# Side-chain changes in a minibinder against a CopC domain

The target is a CopC domain-containing protein from Hyphomicrobiales. Its site spans several strands and neighbouring loops, faced by a 67-residue helical minibinder.

Target sequence: MSRRIGLAFALSLAASQAFAHAHLKTASPADGATVAAPAEITLGFTEDLEAKLSSITVRDARGGVVSTAPAEAVPGDRKALKVRLKPVSAGTYTVEWAATSVDTHRVTGQYRFTVRP

Starting binder sequence: PTWEEELFAIFVQHGKESLELLEKAISRGRSPEDLAAIAFLLIIQLIKKLAGFLERNKEEIIRDLSQ

Co-folded model of the target and the binder:
Amino acid sequence: MSRRIGLAFALSLAASQAFAHAHLKTASPADGATVAAPAEITLGFTEDLEAKLSSITVRDARGGVVSTAPAEAVPGDRKALKVRLKPVSAGTYTVEWAATSVDTHRVTGQYRFTVRP
Amino acid sequence: PTWEEELFAIFVQHGKESLELLEKAISRGRSPEDLAAIAFLLIIQLIKKLAGFLERNKEEIIRDLSQ
Repeated sequence: MSRRIGLAFALSLAASQAFAHAHLKTASPADGATVAAPAEITLGFTEDLEAKLSSITVRDARGGVVSTAPAEAVPGDRKALKVRLKPVSAGTYTVEWAATSVDTHRVTGQYRFTVRP
Repeated sequence: PTWEEELFAIFVQHGKESLELLEKAISRGRSPEDLAAIAFLLIIQLIKKLAGFLERNKEEIIRDLSQ
């Protein structure tokens, strides 16, 4: 019966959330850092990822995308993703990420860093 | 919360995530090879979700279908 669907969903979500979500553990550039213009962003997570189902998008202060290719797995580290940037100028950048774990959970987040003049 | 409700929720949520991922991949001009790999991995993700679902619900499913 269709009324069964909503309640099981709520309880199942609570149970599954206790076990398996990738969280951002490390970032280069770090959240809030001021750095020289980086050529790439590297993010490390707490869980193994499906890199092709995960993403990193980097935007400048005007919302323009400065990441140039899909995020890639880091060789030798199934918990890390990297993305290349085009040449960037001084300013504030937003890193938007989505992590899909091999255990099937998906989490998103964002942070900012600054490129020094 | 019933197993039918959980099963429906799995398909709905997986469908939403899959559509978002594929639409973004297409809009960014990903190669046909990348799109095929993404689609395959999304199928594998669904299979894993369904396997977990069956482990959690098998006794209830069997009981309900026996009635």

All structures here are computed, and the effect of each change is inferred from those predictions rather than measured. Each design modifies the running best, initially the starting binder.

## 1. Arg28→Thr and Asp34→Arg

Binder Arg28, in helix 1, hydrogen-bonds to target Thr57 near Arg59; binder Asp34, in helix 2, forms a salt bridge with target Lys52. Following these changes, the complex shows greatly impaired predicted binding. No reliable placement emerges. Arg34 may repel target Lys52, although neither change is isolated.

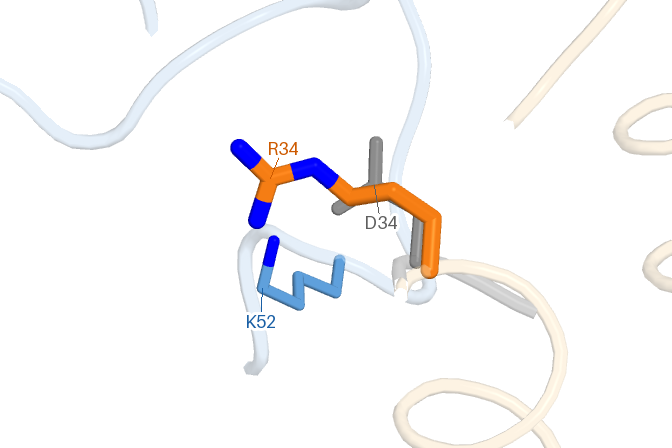
Asp34→Arg overlaid on the earlier pose, with the old side chain gray, the new orange and target Lys52 blue. Dashes in these pictures mark polar contacts in a single prediction; the text follows the consensus of the predictions, so the two can differ.

## 2. Arg28→Val and Ala37→Glu

Binder Arg28 lies by target Thr57 and Arg59, while Ala37, in helix 2, touches target Lys52. In this model, the pair appears to leave the binder better at binding, and it becomes the running best.

The pose shifts: Val28 meets target Pro70, Glu37 forms a salt bridge with target Lys52, and binder Lys24 reaches target Ser55 and Thr57. Removing a positive charge and adding a negative one probably suits this basic surface.

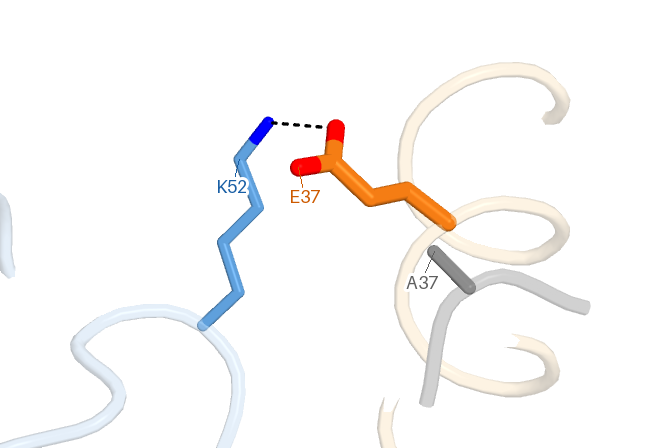
Ala37→Glu beside target Lys52.

## 3. Leu21→Phe and Lys49→Gly

Leu21, in helix 1, rests against target Leu53 and Arg106; Lys49, in helix 2, meets target Thr104. This entry is a large predicted regression from the running best. The binder's position becomes uncertain. Phenylalanine may crowd the interface, but the glycine could account for the loss by itself.

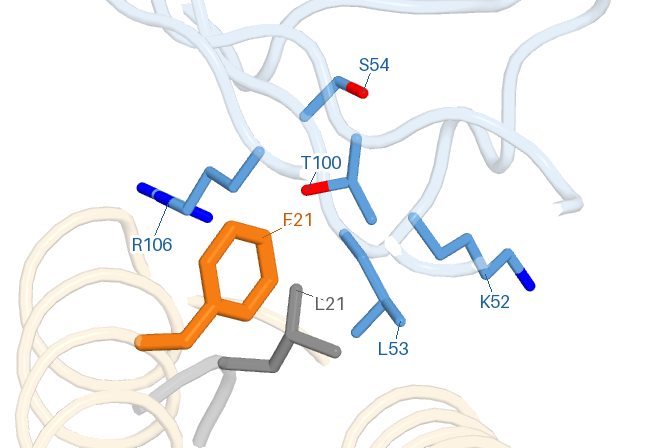
Leu21→Phe near target Leu53, Thr100 and Arg106.

## 4. Pro1→Ile and Lys48→Tyr

The binder's terminal Pro1 has no consistent partner; Lys48, in helix 2, touches target Thr104 and hydrogen-bonds to the backbone of target Val102. The variant gives a predicted affinity loss. Ile1 reaches target Ala10, while Tyr48 keeps the Thr104 contact without the hydrogen bond, a plausible cost.

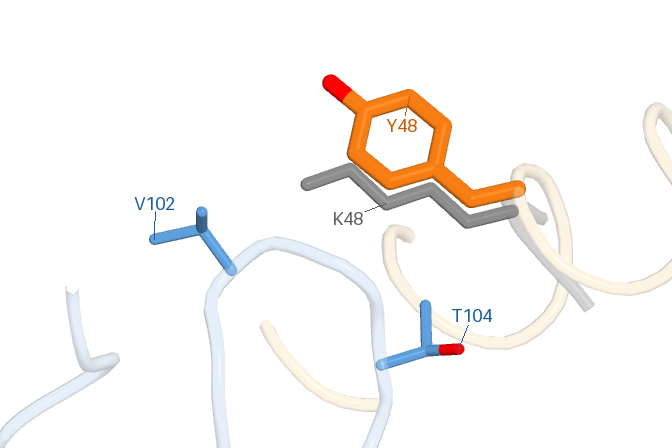
Lys48→Tyr beside target Val102 and Thr104.

## 5. Lys49→Gly

Binder Lys49, which lies against target Thr104, now changes alone. Applied to this binder, glycine is predicted to be strongly detrimental. Gly49 only grazes the threonine; losing the side chain probably reduces packing and may loosen helix 2.

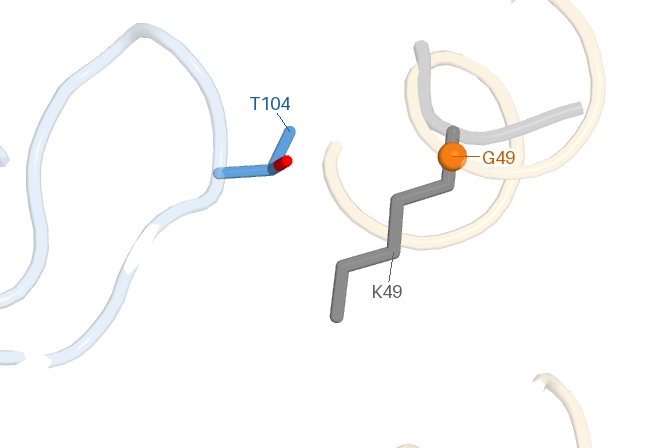
Lys49→Gly beside target Thr104.

## 6. Asp34→Glu and Ile38→Phe

In helix 2, Asp34 pairs with target Lys52, and Ile38 contacts target Lys52 and Leu53. The computed verdict is strongly detrimental. No dependable arrangement results. Charge is preserved, so the extra size of either side chain may be responsible.

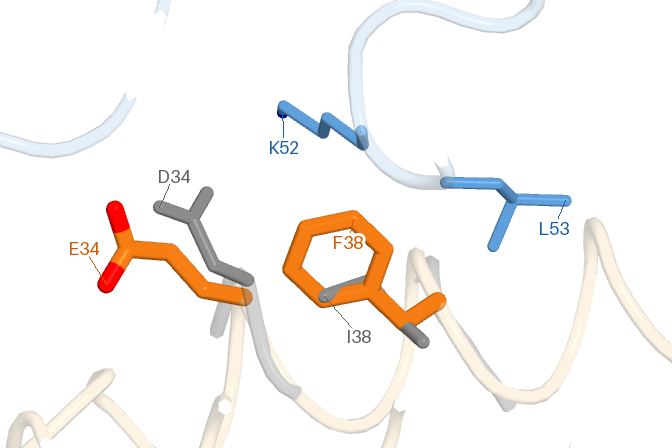
Ile38→Phe and Asp34→Glu overlaid on the earlier pose, by target Lys52 and Leu53.

## 7. Lys49→Leu

Leucine replaces binder Lys49 where it meets target Thr104. Following this change, the modelled complex shows severely impaired binding. Leu49 still touches the threonine, so the contacts do not explain the loss. Since helix-friendly leucine fares poorly like glycine, lysine's reach or charge may matter.

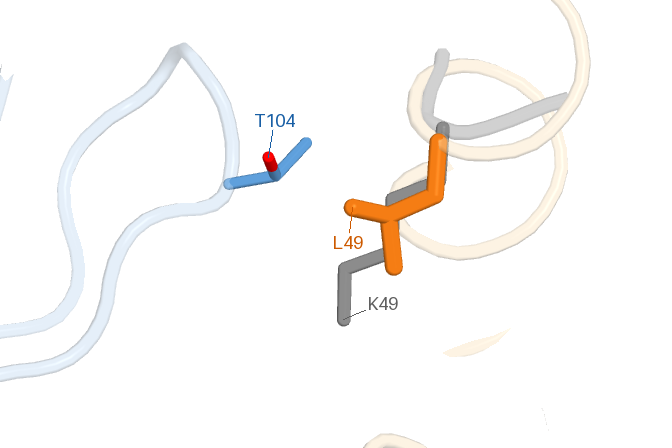
Lys49→Leu beside target Thr104.

## 8. Arg30→Asp

Arg30, in the binder's connecting loop, contacts target Lys52 and Pro70 and hydrogen-bonds to the backbone of target Ala71. In this model, aspartate appears to leave the binder far worse at binding.

Asp30 has no lasting contact, the pose shifts, and binder Lys24, Val28 and Ile38 all lose some packing. Arginine's long, hydrogen-donating side chain probably anchors the loop.

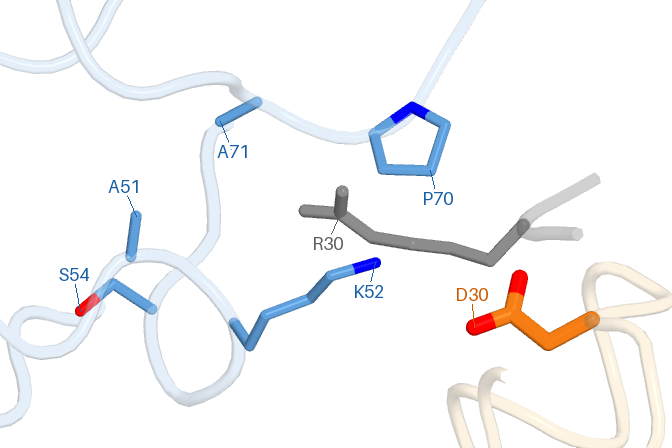
Arg30→Asp near target Lys52, Pro70 and Ala71.

## 9. Lys24→Gln and Gln45→Phe

Lys24, in helix 1, touches target Ser55 and hydrogen-bonds to Thr57. Gln45, in helix 2, contacts target Leu53 and Thr104 and hydrogen-bonds to the Ser101 backbone. The variant yields a loss in predicted affinity.

Gln24 bonds to Ser55 instead, and Phe45 adds target Glu50 and Thr100 but gives up the backbone bond. Binder Asp34 also loses its salt bridge. Extra packing apparently cannot repay these polar losses.

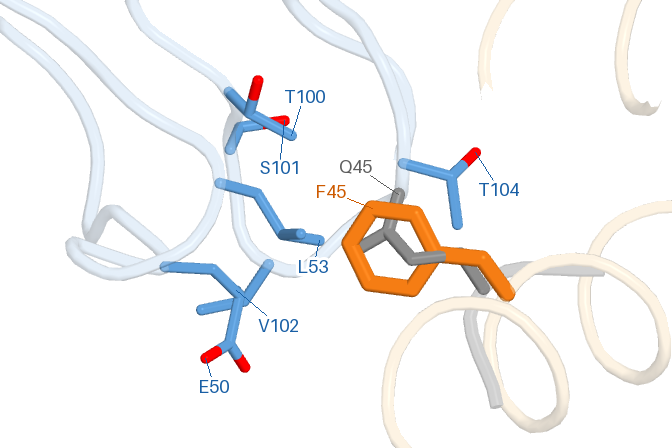
Gln45→Phe among target Glu50, Leu53, Thr100, Ser101 and Thr104.

## 10. Arg30→Tyr and Glu37→Arg

Binder Arg30 contacts target Lys52, Pro70 and Ala71; binder Glu37 pairs with that same lysine. This entry is a predicted regression from the running best. In a different pose, both new residues engage target Glu50, and Tyr30 touches target Lys52 and Leu53. These contacts seem a poorer substitute for the earlier loop anchor and charge pair.

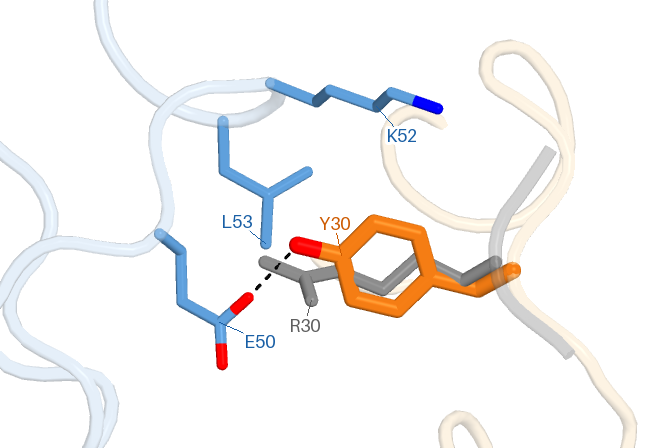
Arg30→Tyr near target Glu50, Lys52 and Leu53, with the old binder overlaid on the new pose.

## 11. Leu41→Phe

Leu41, in helix 2, makes a hydrophobic contact with target Leu53. The variant shows a large predicted affinity loss. The binder cannot be placed reliably, suggesting that this spot lacks room for a rigid ring.

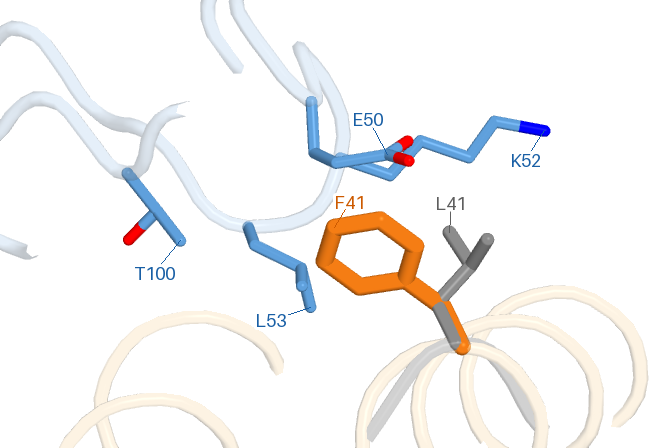
Leu41→Phe overlaid on the earlier pose, near target Glu50, Lys52, Leu53 and Thr100.

## 12. Lys24→Ile and Gln45→Gly

Binder Lys24 and Gln45 hydrogen-bond to target Thr57 and Ser101, respectively. Applied together, the changes are predicted to be highly detrimental. The docking is unresolved. Neither replacement offers a side-chain hydrogen bond, and glycine may also destabilize its helix.

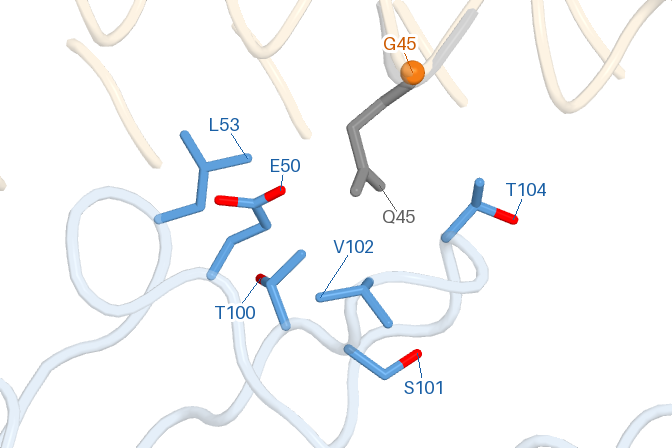
Gln45→Gly overlaid on the earlier pose, near target Leu53, Ser101 and Thr104.

## 13. Lys24→Leu

Binder Lys24, facing target Ser55 and Thr57, changes alone. In this model, leucine appears to leave the binder worse at binding. Leu24 merely brushes Ser55, and binder Arg30 loses its hold on target Lys52 and Ala71. A nonpolar side chain probably suits the serine and threonine hydroxyls poorly.

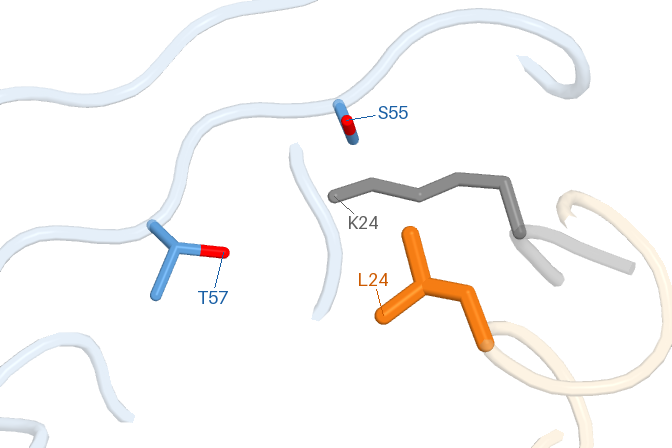
Lys24→Leu beside target Ser55 and Thr57.

## 14. Leu21→Ile

Binder Leu21 sits against target Leu53 and Arg106. The computed verdict on its isomer is strongly beneficial, and this design becomes the running best.

Ile21 keeps the same partners, while binder Glu20 gains a salt bridge with target Arg106. Branching closer to the backbone may seat helix 1 so that these charges can meet.

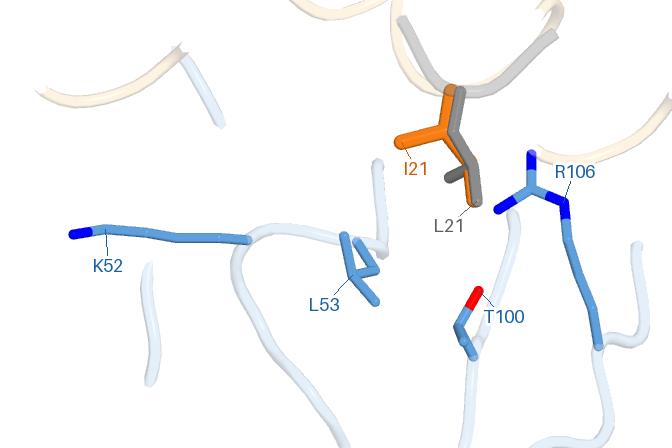
Leu21→Ile near target Leu53, Thr100 and Arg106.

## 15. Glu17→Lys and Leu42→Phe

Glu17, in helix 1, touches target Arg106; Leu42, in helix 2, touches target Leu53. Following these changes, predicted binding is greatly impaired.

New hydrogen bonds appear, including one from Lys17 to the backbone of target Thr104, but binder Glu20 loses its salt bridge. Phe42 hardly reaches Leu53, and binder Gln45 leaves it. Positive charge beside Arg106 and disturbed packing could both contribute.

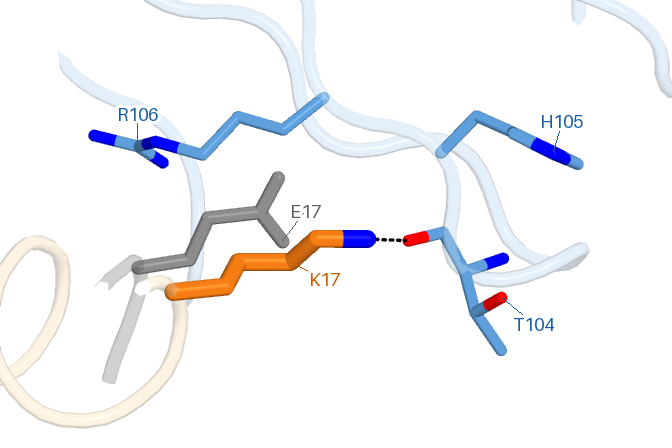
Glu17→Lys near target Thr104, His105 and Arg106.

## 16. Arg30→Trp and Lys49→Ser

Binder Arg30 meets target Lys52, Pro70 and Ala71, while binder Lys49 meets target Thr104. In this model, the pair appears to leave binding much worse. No trustworthy pose is found. Both changes remove long, basic side chains from positions already sensitive to single changes, so either could be responsible.

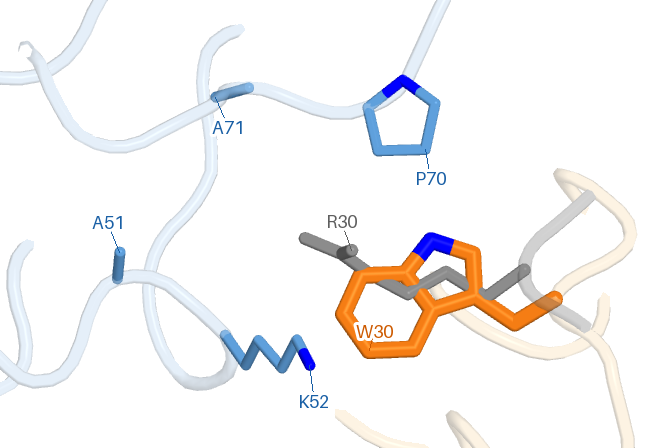
Arg30→Trp overlaid on the earlier pose, near target Lys52, Pro70 and Ala71.

## 17. Ile38→Tyr and Leu42→Tyr

Binder Ile38 and Leu42 both rest on target Leu53, with Ile38 also touching target Lys52. This entry is a steep predicted regression from the running best. Placement is uncertain; bulky rings with polar tips probably fit this hydrophobic patch badly.

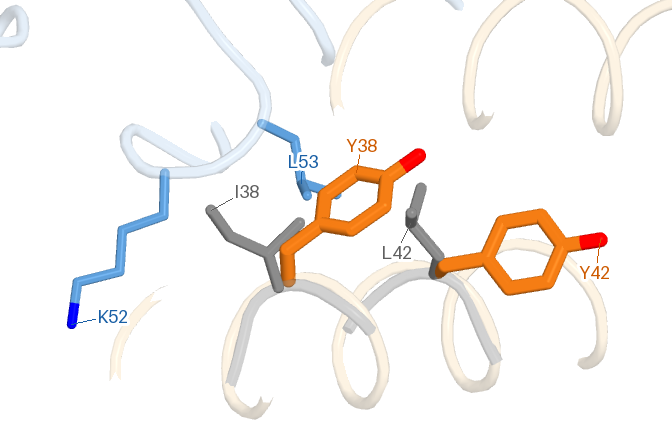
Ile38→Tyr and Leu42→Tyr overlaid on the earlier pose, by target Lys52 and Leu53.

## 18. Lys24→Asp and Gln45→Arg

Binder Lys24 contacts target Ser55 and Thr57, close to the like-charged Arg59; binder Gln45 contacts target Leu53, Ser101 and Thr104. The variant gives approximate parity in predicted affinity, and the running best stays.

Asp24 only skims Ser55 and Thr57, while Arg45 touches target Thr100 and Thr104, hydrogen-bonding to the latter's backbone. That bond and reduced repulsion from Arg59 may offset the lost contacts.

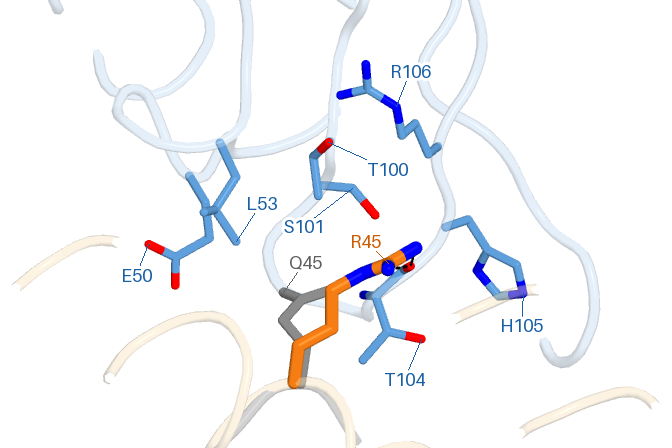
Gln45→Arg among target Leu53, Thr100, Ser101 and Thr104.

## What the predictions favor

The overall best is design 14, carrying Arg28→Val, Ala37→Glu and Leu21→Ile. It has a confidently modelled interface and far better predicted binding than the start.

Final binder sequence: PTWEEELFAIFVQHGKESLEILEKAISVGRSPEDLAEIAFLLIIQLIKKLAGFLERNKEEIIRDLSQ

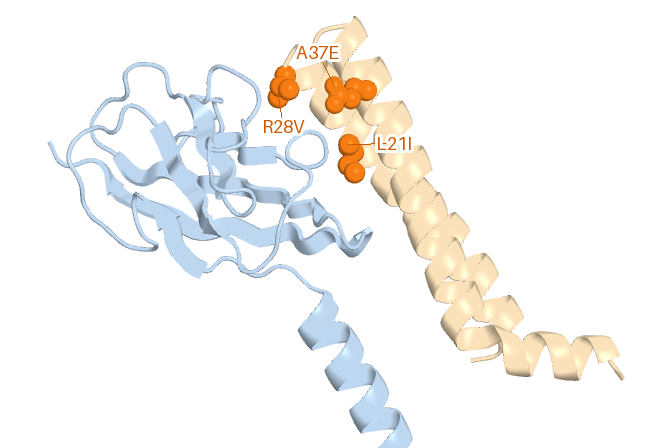
The final complex, with the target pale blue, the binder pale orange and side chains differing from the start as orange spheres.

The predictions favor aliphatic side chains around target Leu53, supplied by binder Ile21, Ile38, Leu41 and Leu42. Acidic residues flank this patch: binder Asp34 and Glu37 pair with target Lys52, and binder Glu20 with target Arg106.

At one edge, binder Arg30 reaches the backbone of target Ala71, with compact Val28 against target Pro70. At the other, binder Lys49 is preferred beside target Thr104, and the best-ranked designs keep backbone-reaching hydrogen-bond donors at binder positions 45 and 48. At binder position 24, lysine is favored over leucine.

The predictions argue against aromatic rings around target Leu53, replacing binder Arg30 or Lys49, and adding positive charge opposite target Lys52 or Arg106, although the evidence on added charge comes only from paired changes.